# A minibinder at the histidine site of futalosine hydrolase

A histidine stood out from a surface helix of the target, futalosine hydrolase from the FCB group of bacteria, offering a ring suited to both hydrogen bonding and nonpolar contact. Facing it was a helical minibinder of 87 residues. All structures and outcomes described here were predicted by computation, and none was checked by experiment.

Target sequence, possibly one domain of the protein: MNVLIVSATTQEVQTDYPHLVTGVGMVATAIAVSKLLTEKHYDLVVNAGIAGSFNRSIPIGSVVEVVQDQFSEIGAQDGSQFLSPIEMGLDVTTVVEMSAKTNLPTVRGITVNTVHGDDKAISQIVHRLNPQVESMEGAACMLACQHAGVPCLQLRAISNYVEKRNKSNWDIPLAIQNLNKELTKFLAEL

Starting design: GEERRRRLLERFRALIEELRPLAERMAASGNPTDAERDEAFAIIIAAYDAYDEGFPDATPEQKAEFERLYDELGELVRLLQALLNAR

Backbone model:
Amino acid sequence: MNVLIVSATTQEVQTDYPHLVTGVGMVATAIAVSKLLTEKHYDLVVNAGIAGSFNRSIPIGSVVEVVQDQFSEIGAQDGSQFLSPIEMGLDVTTVVEMSAKTNLPTVRGITVNTVHGDDKAISQIVHRLNPQVESMEGAACMLACQHAGVPCLQLRAISNYVEKRNKSNWDIPLAIQNLNKELTKFLAEL
Amino acid sequence: GEERRRRLLERFRALIEELRPLAERMAASGNPTDAERDEAFAIIIAAYDAYDEGFPDATPEQKAEFERLYDELGELVRLLQALLNAR
């Protein structure tokens, strides 16, 4: 089985498997993953990284499988309202789904260019989409894999809660440690 | 003026007082309707707008009250988020 590990940064993943470091953000991720998948054959892509959680029931350091992710920012503002592509009559793929591949808790994510840190904006996105986690790459990696016909596993370790910026609650080292523990476990069982 | 500053603070307070019983009722039921959810979020957004409009020009005493009320709003928002996350 040919497995590719994808992360935004070198710091997030320690692996002996083939490893693509895309850079942060959905554009860098979509370009790098799509390009590599046209050049080399893989049976599975594992997108591994950290994420913020909207769900206080998910402890910091938890590792979750993201089975649905979406480009929450694609749409239009109309005063205080957000119009989705569907509401605008546009045929745009904004939601990507993959079947669960682990025994980890499964969640729904959003993928953003700007992580949330404003209380009003957080309430608006919770009202509109009720997301559980937020990353800057997840939907882009999943979409690139969907386009190439390659299964994608997205693993995210919770480094922080999505709130007005409060770094005292962040624990990136714990999230990375647990991410790599779960990634190693998954790969050993293939 | 001072009259405008007082009205903006009073509006912020009133929105929080409106939200509190709705949020508590939704939490007690454990199964809020879509209409209750939409109403609660409309009040939350209006409250954040009232804060943004009133806080910058408020007197120091009024700013202290805005901050106290903002903390109360945050508690209600977290209660609602926890309820919605459980669904």

## The target helix around Lys120 and His127

At the start, the binder's second helix brought Arg37, Asp38 and Phe41 against target His127, and Ile45, Tyr48 and Asp49 against target Lys120. From its third helix, Tyr70 reached target Asp119, and Asn85 met target Asn55.

The first variant carried the binder swap Tyr48→Asp and was strongly disfavored by the calculation relative to the start. The tyrosine had rested against target Asp119 and Lys120, whereas the variant could not be placed reliably on the target. Losing a broad ring and bringing a negative charge near Asp119 were both plausible causes.

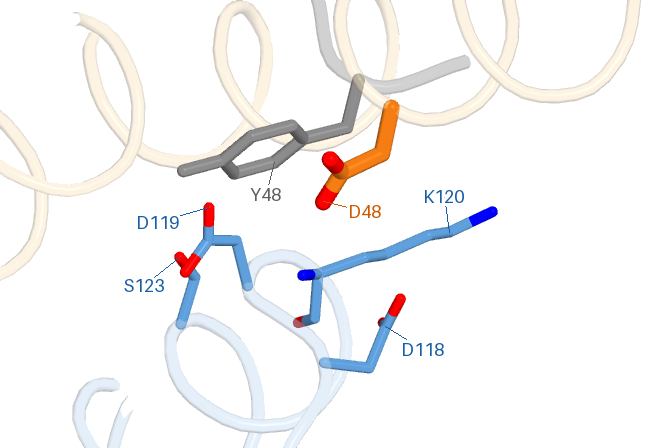
Tyr48→Asp beside target Asp119, Lys120 and Ser123, with the old side chain in gray, the new one in orange and target residues in blue. These views use one predicted model apiece and draw its polar contacts as dashes; some don't hold up in repeat predictions, and the text doesn't count them.

Asp38→Asn and Asp49→Gln, made together in the starting design, gave a variant predicted to bind far more weakly. Asp38 had formed a hydrogen bond with target His127, and Asp49 a salt bridge with target Lys120. No dependable binding arrangement emerged with the neutral amides, suggesting that at least one of the charges mattered.

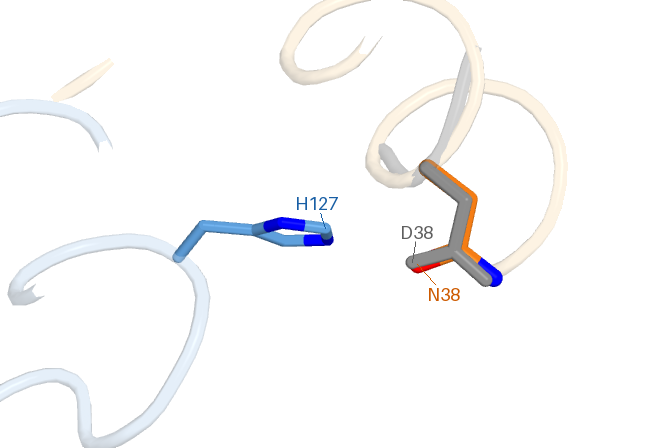
Asp38→Asn near target His127, with the variant superimposed on the earlier design's pose.

Arg37→Phe was favored by the calculation, and this variant became the best design so far. Arginine had lain against target His127 and hydrogen-bonded to its backbone, while phenylalanine only grazed that residue. Meanwhile, Leu84 on the binder's third helix gained contact with target Val126 and Asn130. The benefit may have come from this altered seating, since the contacts at position 37 did not explain it.

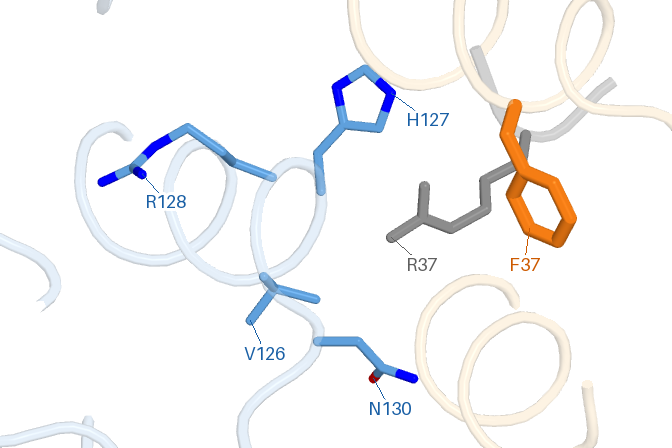
Arg37→Phe with target Val126, His127, Arg128 and Asn130.

With Phe37 retained, a variant combining Asp38→Glu, Asp49→Phe and Leu84→Gly was heavily disfavored. The swaps lengthened the partner of target His127, removed the charge paired with Lys120, and deleted the side chain lying against Val126 and Asn130. The resulting complex was too uncertain to interpret, and the loss could not be assigned to any one swap.

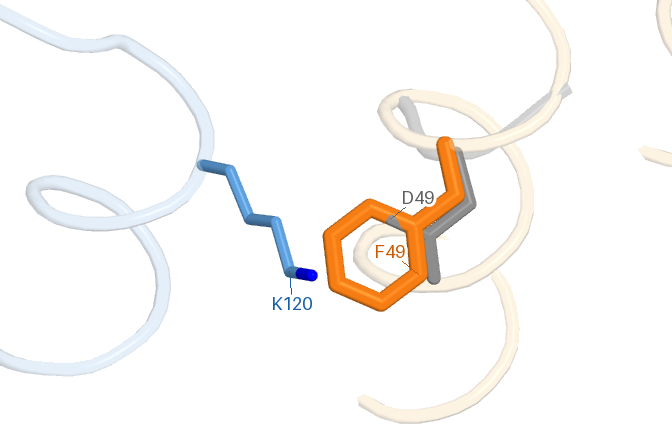
Asp49→Phe near target Lys120, with the variant overlaid on the earlier design's pose.

## The third helix and its neighbors

Gly74→Leu with Arg78→Tyr was predicted to bind more tightly, and both swaps were carried forward. Neither of these third-helix positions had made a consistent contact before. Now Leu74 brushed target Asp119, while Tyr78 lay against Arg56 in a target loop and hydrogen-bonded to it. Binder Tyr48 also gained packing and a hydrogen bond with target Ser123. A neutral, polar ring probably suited Arg56 better than another positive charge, and leucine generally supports a helix better than glycine, but their contributions were not separated.

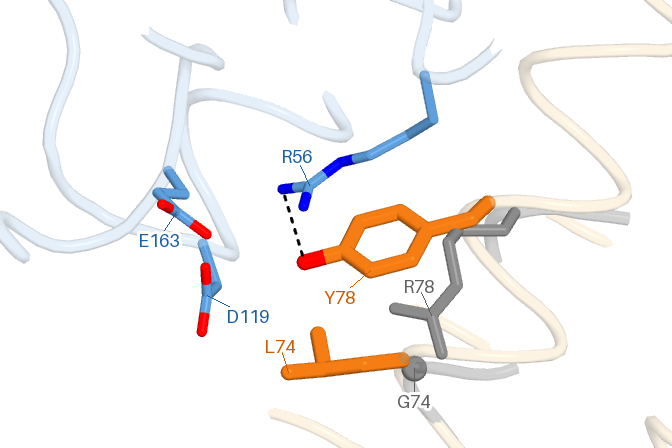
Arg78→Tyr and Gly74→Leu with target Arg56, Asp119 and Glu163.

Phe41→His with Leu84→Arg left predicted binding essentially unchanged, and the pair was not adopted. Phe41 had touched target Ser123, Val126 and His127, whereas histidine met Gln124 and His127. Leu84 had contacted target Val126 and Asn130, with a backbone hydrogen bond to the latter. Arginine instead bonded to the backbone of Val126 and His127 and leaned on His127 and Asn130. Gains and losses may have balanced.

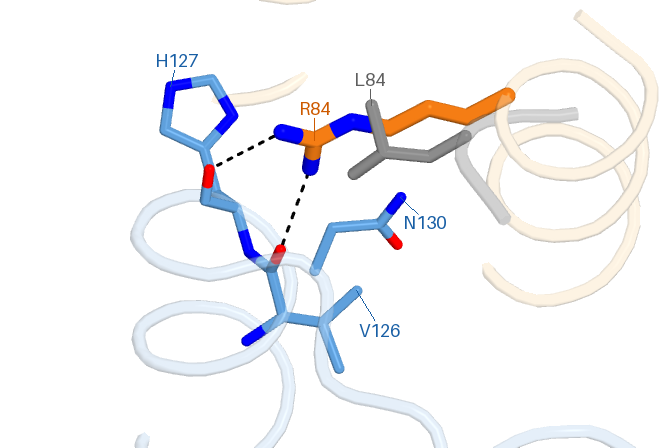
Leu84→Arg beside target Val126, His127 and Asn130.

The calculation strongly disfavored Val77→Asn, also on the third helix. Valine had made only glancing contact with target Ser123. Asparagine hydrogen-bonded to that serine, but binder Phe41 and Tyr48 lost their packing against it, and Tyr48 lost its hydrogen bond too. The new polar group appeared to compete for a partner that was already well served.

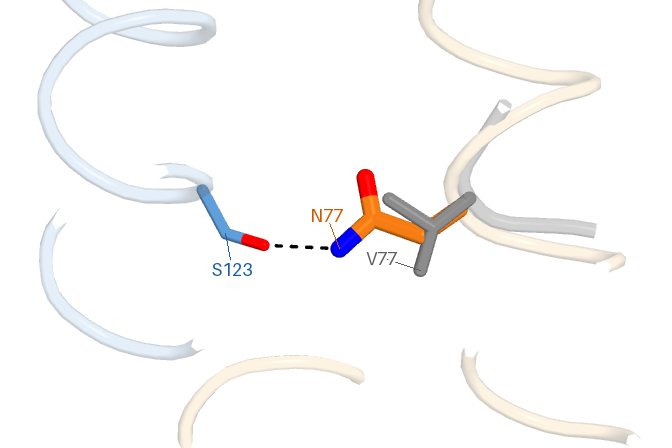
Val77→Asn next to target Ser123.

## The surface from Ser123 to His127

A variant bearing Pro21→Ala, Phe41→Ala and Tyr78→Arg was expected to bind much more weakly than the best design so far. Pro21, in the first helix, had no regular target partner, but Phe41 had covered target Ser123, Val126 and His127, and Tyr78 had engaged Arg56. No trustworthy placement was found afterward. Removal of the aromatic rings seemed the likeliest cause, although an effect of the proline swap could not be excluded.

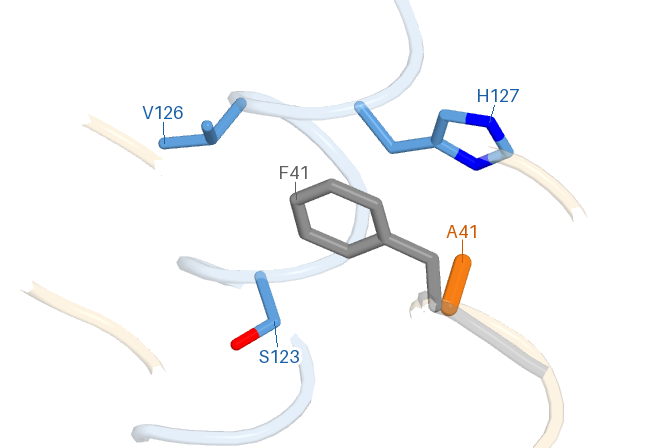
Phe41→Ala with target Ser123, Val126 and His127, the variant being superimposed on the earlier design's pose.

The combination of Glu39→Arg, Phe41→Leu and Tyr78→Arg was disfavored by a wide margin. Position 39 had no lasting target contact with either side chain. Leu41 still reached target Ser123 and His127 but not Val126, and binder Tyr48 lost its packing against Ser123. Where Tyr78 had bonded to target Arg56, arginine set one positive charge beside another, so repulsion may have compounded the thinner packing.

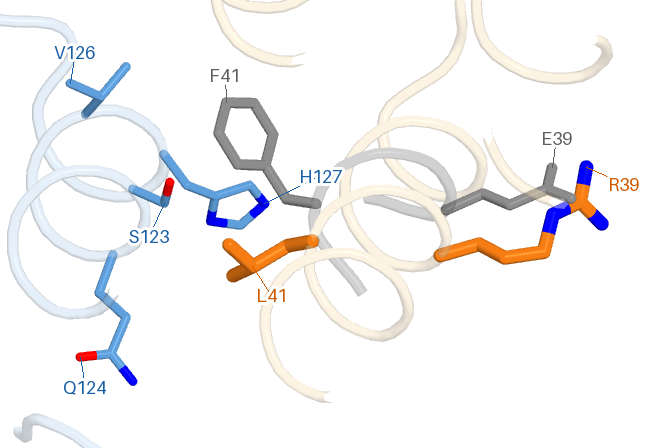
Phe41→Leu and Glu39→Arg with target Ser123, Gln124, Val126 and His127.

Asp38→Leu, Phe41→Pro and Ile44→Val, all in the second helix, produced a variant predicted to bind far more weakly. Leucine could not keep the hydrogen bond from Asp38 to target His127 and scarcely reached that residue. Proline retained contact with His127 but gave up Ser123 and Val126, and it may also have strained the helix. Position 44 skimmed target Ser123 both before and after.

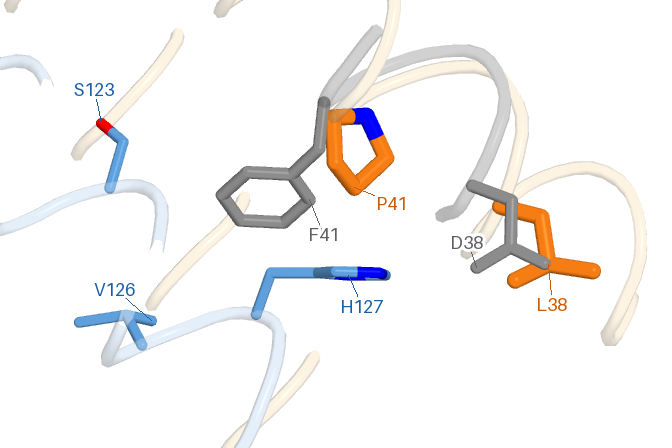
Phe41→Pro and Asp38→Leu facing target Ser123, Val126 and His127.

## The charge on Lys120

Asp49→Gln, made alone in the best design so far, was disfavored by the calculation. The salt bridge to target Lys120 gave way to a faint contact, which pointed to the value of a negative charge here. The penalty was smaller than when Asp38→Asn had accompanied this swap, hinting at a role for Asp38 as well, though the parent designs differed.

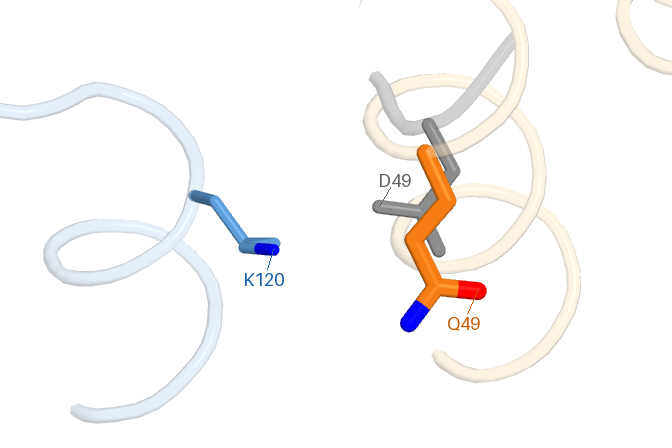
Asp49→Gln beside target Lys120.

With Asp49→Trp and Leu84→Thr, the design was predicted to bind more weakly. Tryptophan lay against target Lys120 without pairing with its charge, and binder Asp52 formed a salt bridge to the lysine instead. Threonine preserved the contacts that leucine had made with target Val126 and Asn130. The substitute bridge may have been a poorer one, but a cost from threonine remained possible.

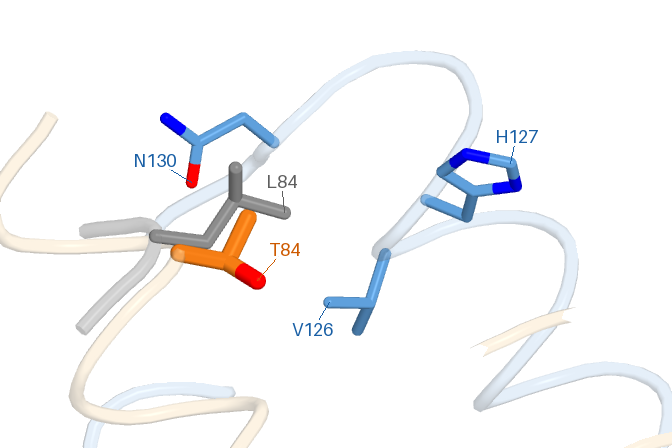
Leu84→Thr with target Val126, His127 and Asn130.

## The loops and the ends of the target helix

The calculation favored a variant with Phe41→His, Gln81→Val and Asn85→Gln, which became the best design so far. His41 again exchanged target Ser123 and Val126 for Gln124 while keeping His127. Gln81 had touched target Val126 and bonded to the backbone of Phe54, whereas valine only brushed these residues and Asn55. Binder Leu84 also lost its contact with Val126 and its backbone hydrogen bond to Asn130.

Against these losses, position 85 went from skimming the target loops to engaging them. Gln85 hydrogen-bonded to Asn55 and the backbone of Pro131, and nestled against Asn55 and Gln132. Its extra methylene plausibly brought the amide within reach, although no variant isolated this swap.

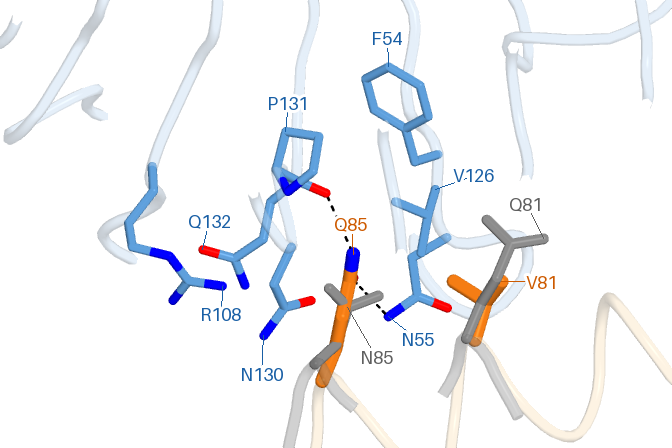
Asn85→Gln and Gln81→Val among target Phe54, Asn55, Val126, Asn130, Pro131 and Gln132.

Adding Ile16→Val and Leu84→Arg gave a design predicted to bind more tightly, and both swaps were kept. Position 16, in the first helix, had no persistent target contact in either form. Arg84 maintained leucine's contact with target Asn130 and added hydrogen bonds to the backbone of Val126 and His127, at a helix end where free carbonyls generally suit a positive donor.

Elsewhere, binder Asp38 settled against target His127, Val81 against Val126, and Gln85 bonded to Asn130, while His41 lost touch with Gln124. Because Arg84 had made the same backbone bonds in an earlier variant with no net gain, any benefit probably depended on the accompanying swaps.

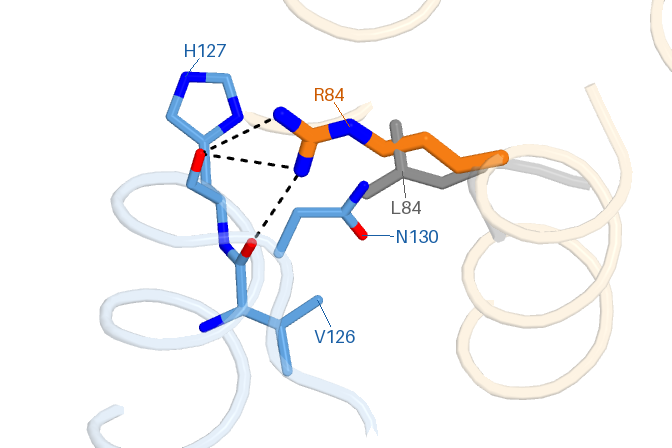
Leu84→Arg with target Val126, His127 and Asn130.

Tyr70→Phe was disfavored relative to the best design so far. The ring rested on target Asp119 but lacked the hydroxyl that had hydrogen-bonded to it, and binder Val81 shifted from target Val126 to Asn55. The carboxylate was apparently better served by a donor than by a bare ring.

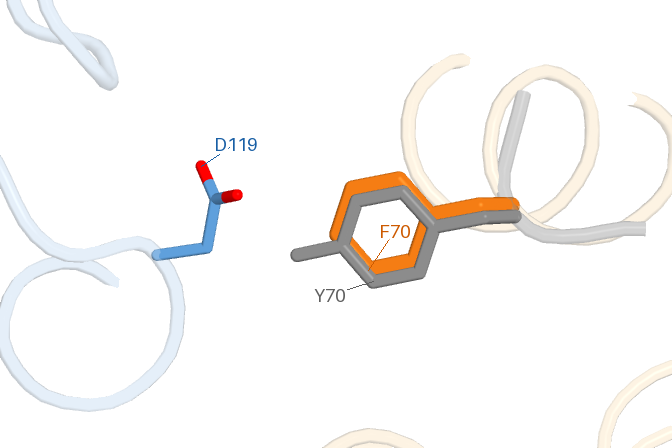
Tyr70→Phe beside target Asp119.

## The interface as a whole

The best design overall carried Ile16→Val, Arg37→Phe, Phe41→His, Gly74→Leu, Arg78→Tyr, Gln81→Val, Leu84→Arg and Asn85→Gln. It was predicted to bind far more tightly than the start, and its interface was modelled with confidence.

Final design: GEERRRRLLERFRALVEELRPLAERMAASGNPTDAEFDEAHAIIIAAYDAYDEGFPDATPEQKAEFERLYDELLELVYLLVALRQAR

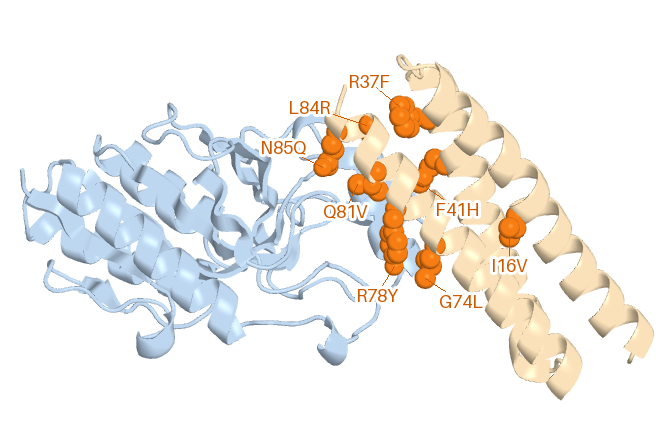
The final complex, with the target in pale blue, the binder in pale orange and side chains that differ from the start as orange spheres.

On the binder's second helix, the predictions favored aspartate at 49 to pair with target Lys120, beside the nonpolar Ile45, and tyrosine at 48 to cover Asp119, Lys120 and Ser123. Target His127 was met by aspartate at 38 and an aromatic ring, phenylalanine or histidine, at 41, although these positions were only changed alongside others.

On the third helix, the predictions favored tyrosines at 70 and 78 for hydrogen bonds to target Asp119 and Arg56, with nonpolar side chains at 74 and 81 against Asp119 and Val126. Long polar side chains completed the favored combination, arginine at 84 reaching the backbone of the target helix and glutamine at 85 reaching the loops.

The calculations argued against removing the acids at 38 and 49, stripping aromatic rings from the contact face, dropping the hydroxyl at 70, or facing target Arg56 with a positive charge. They also disfavored asparagine at 77, where a new hydrogen bond came at the expense of the contacts around it.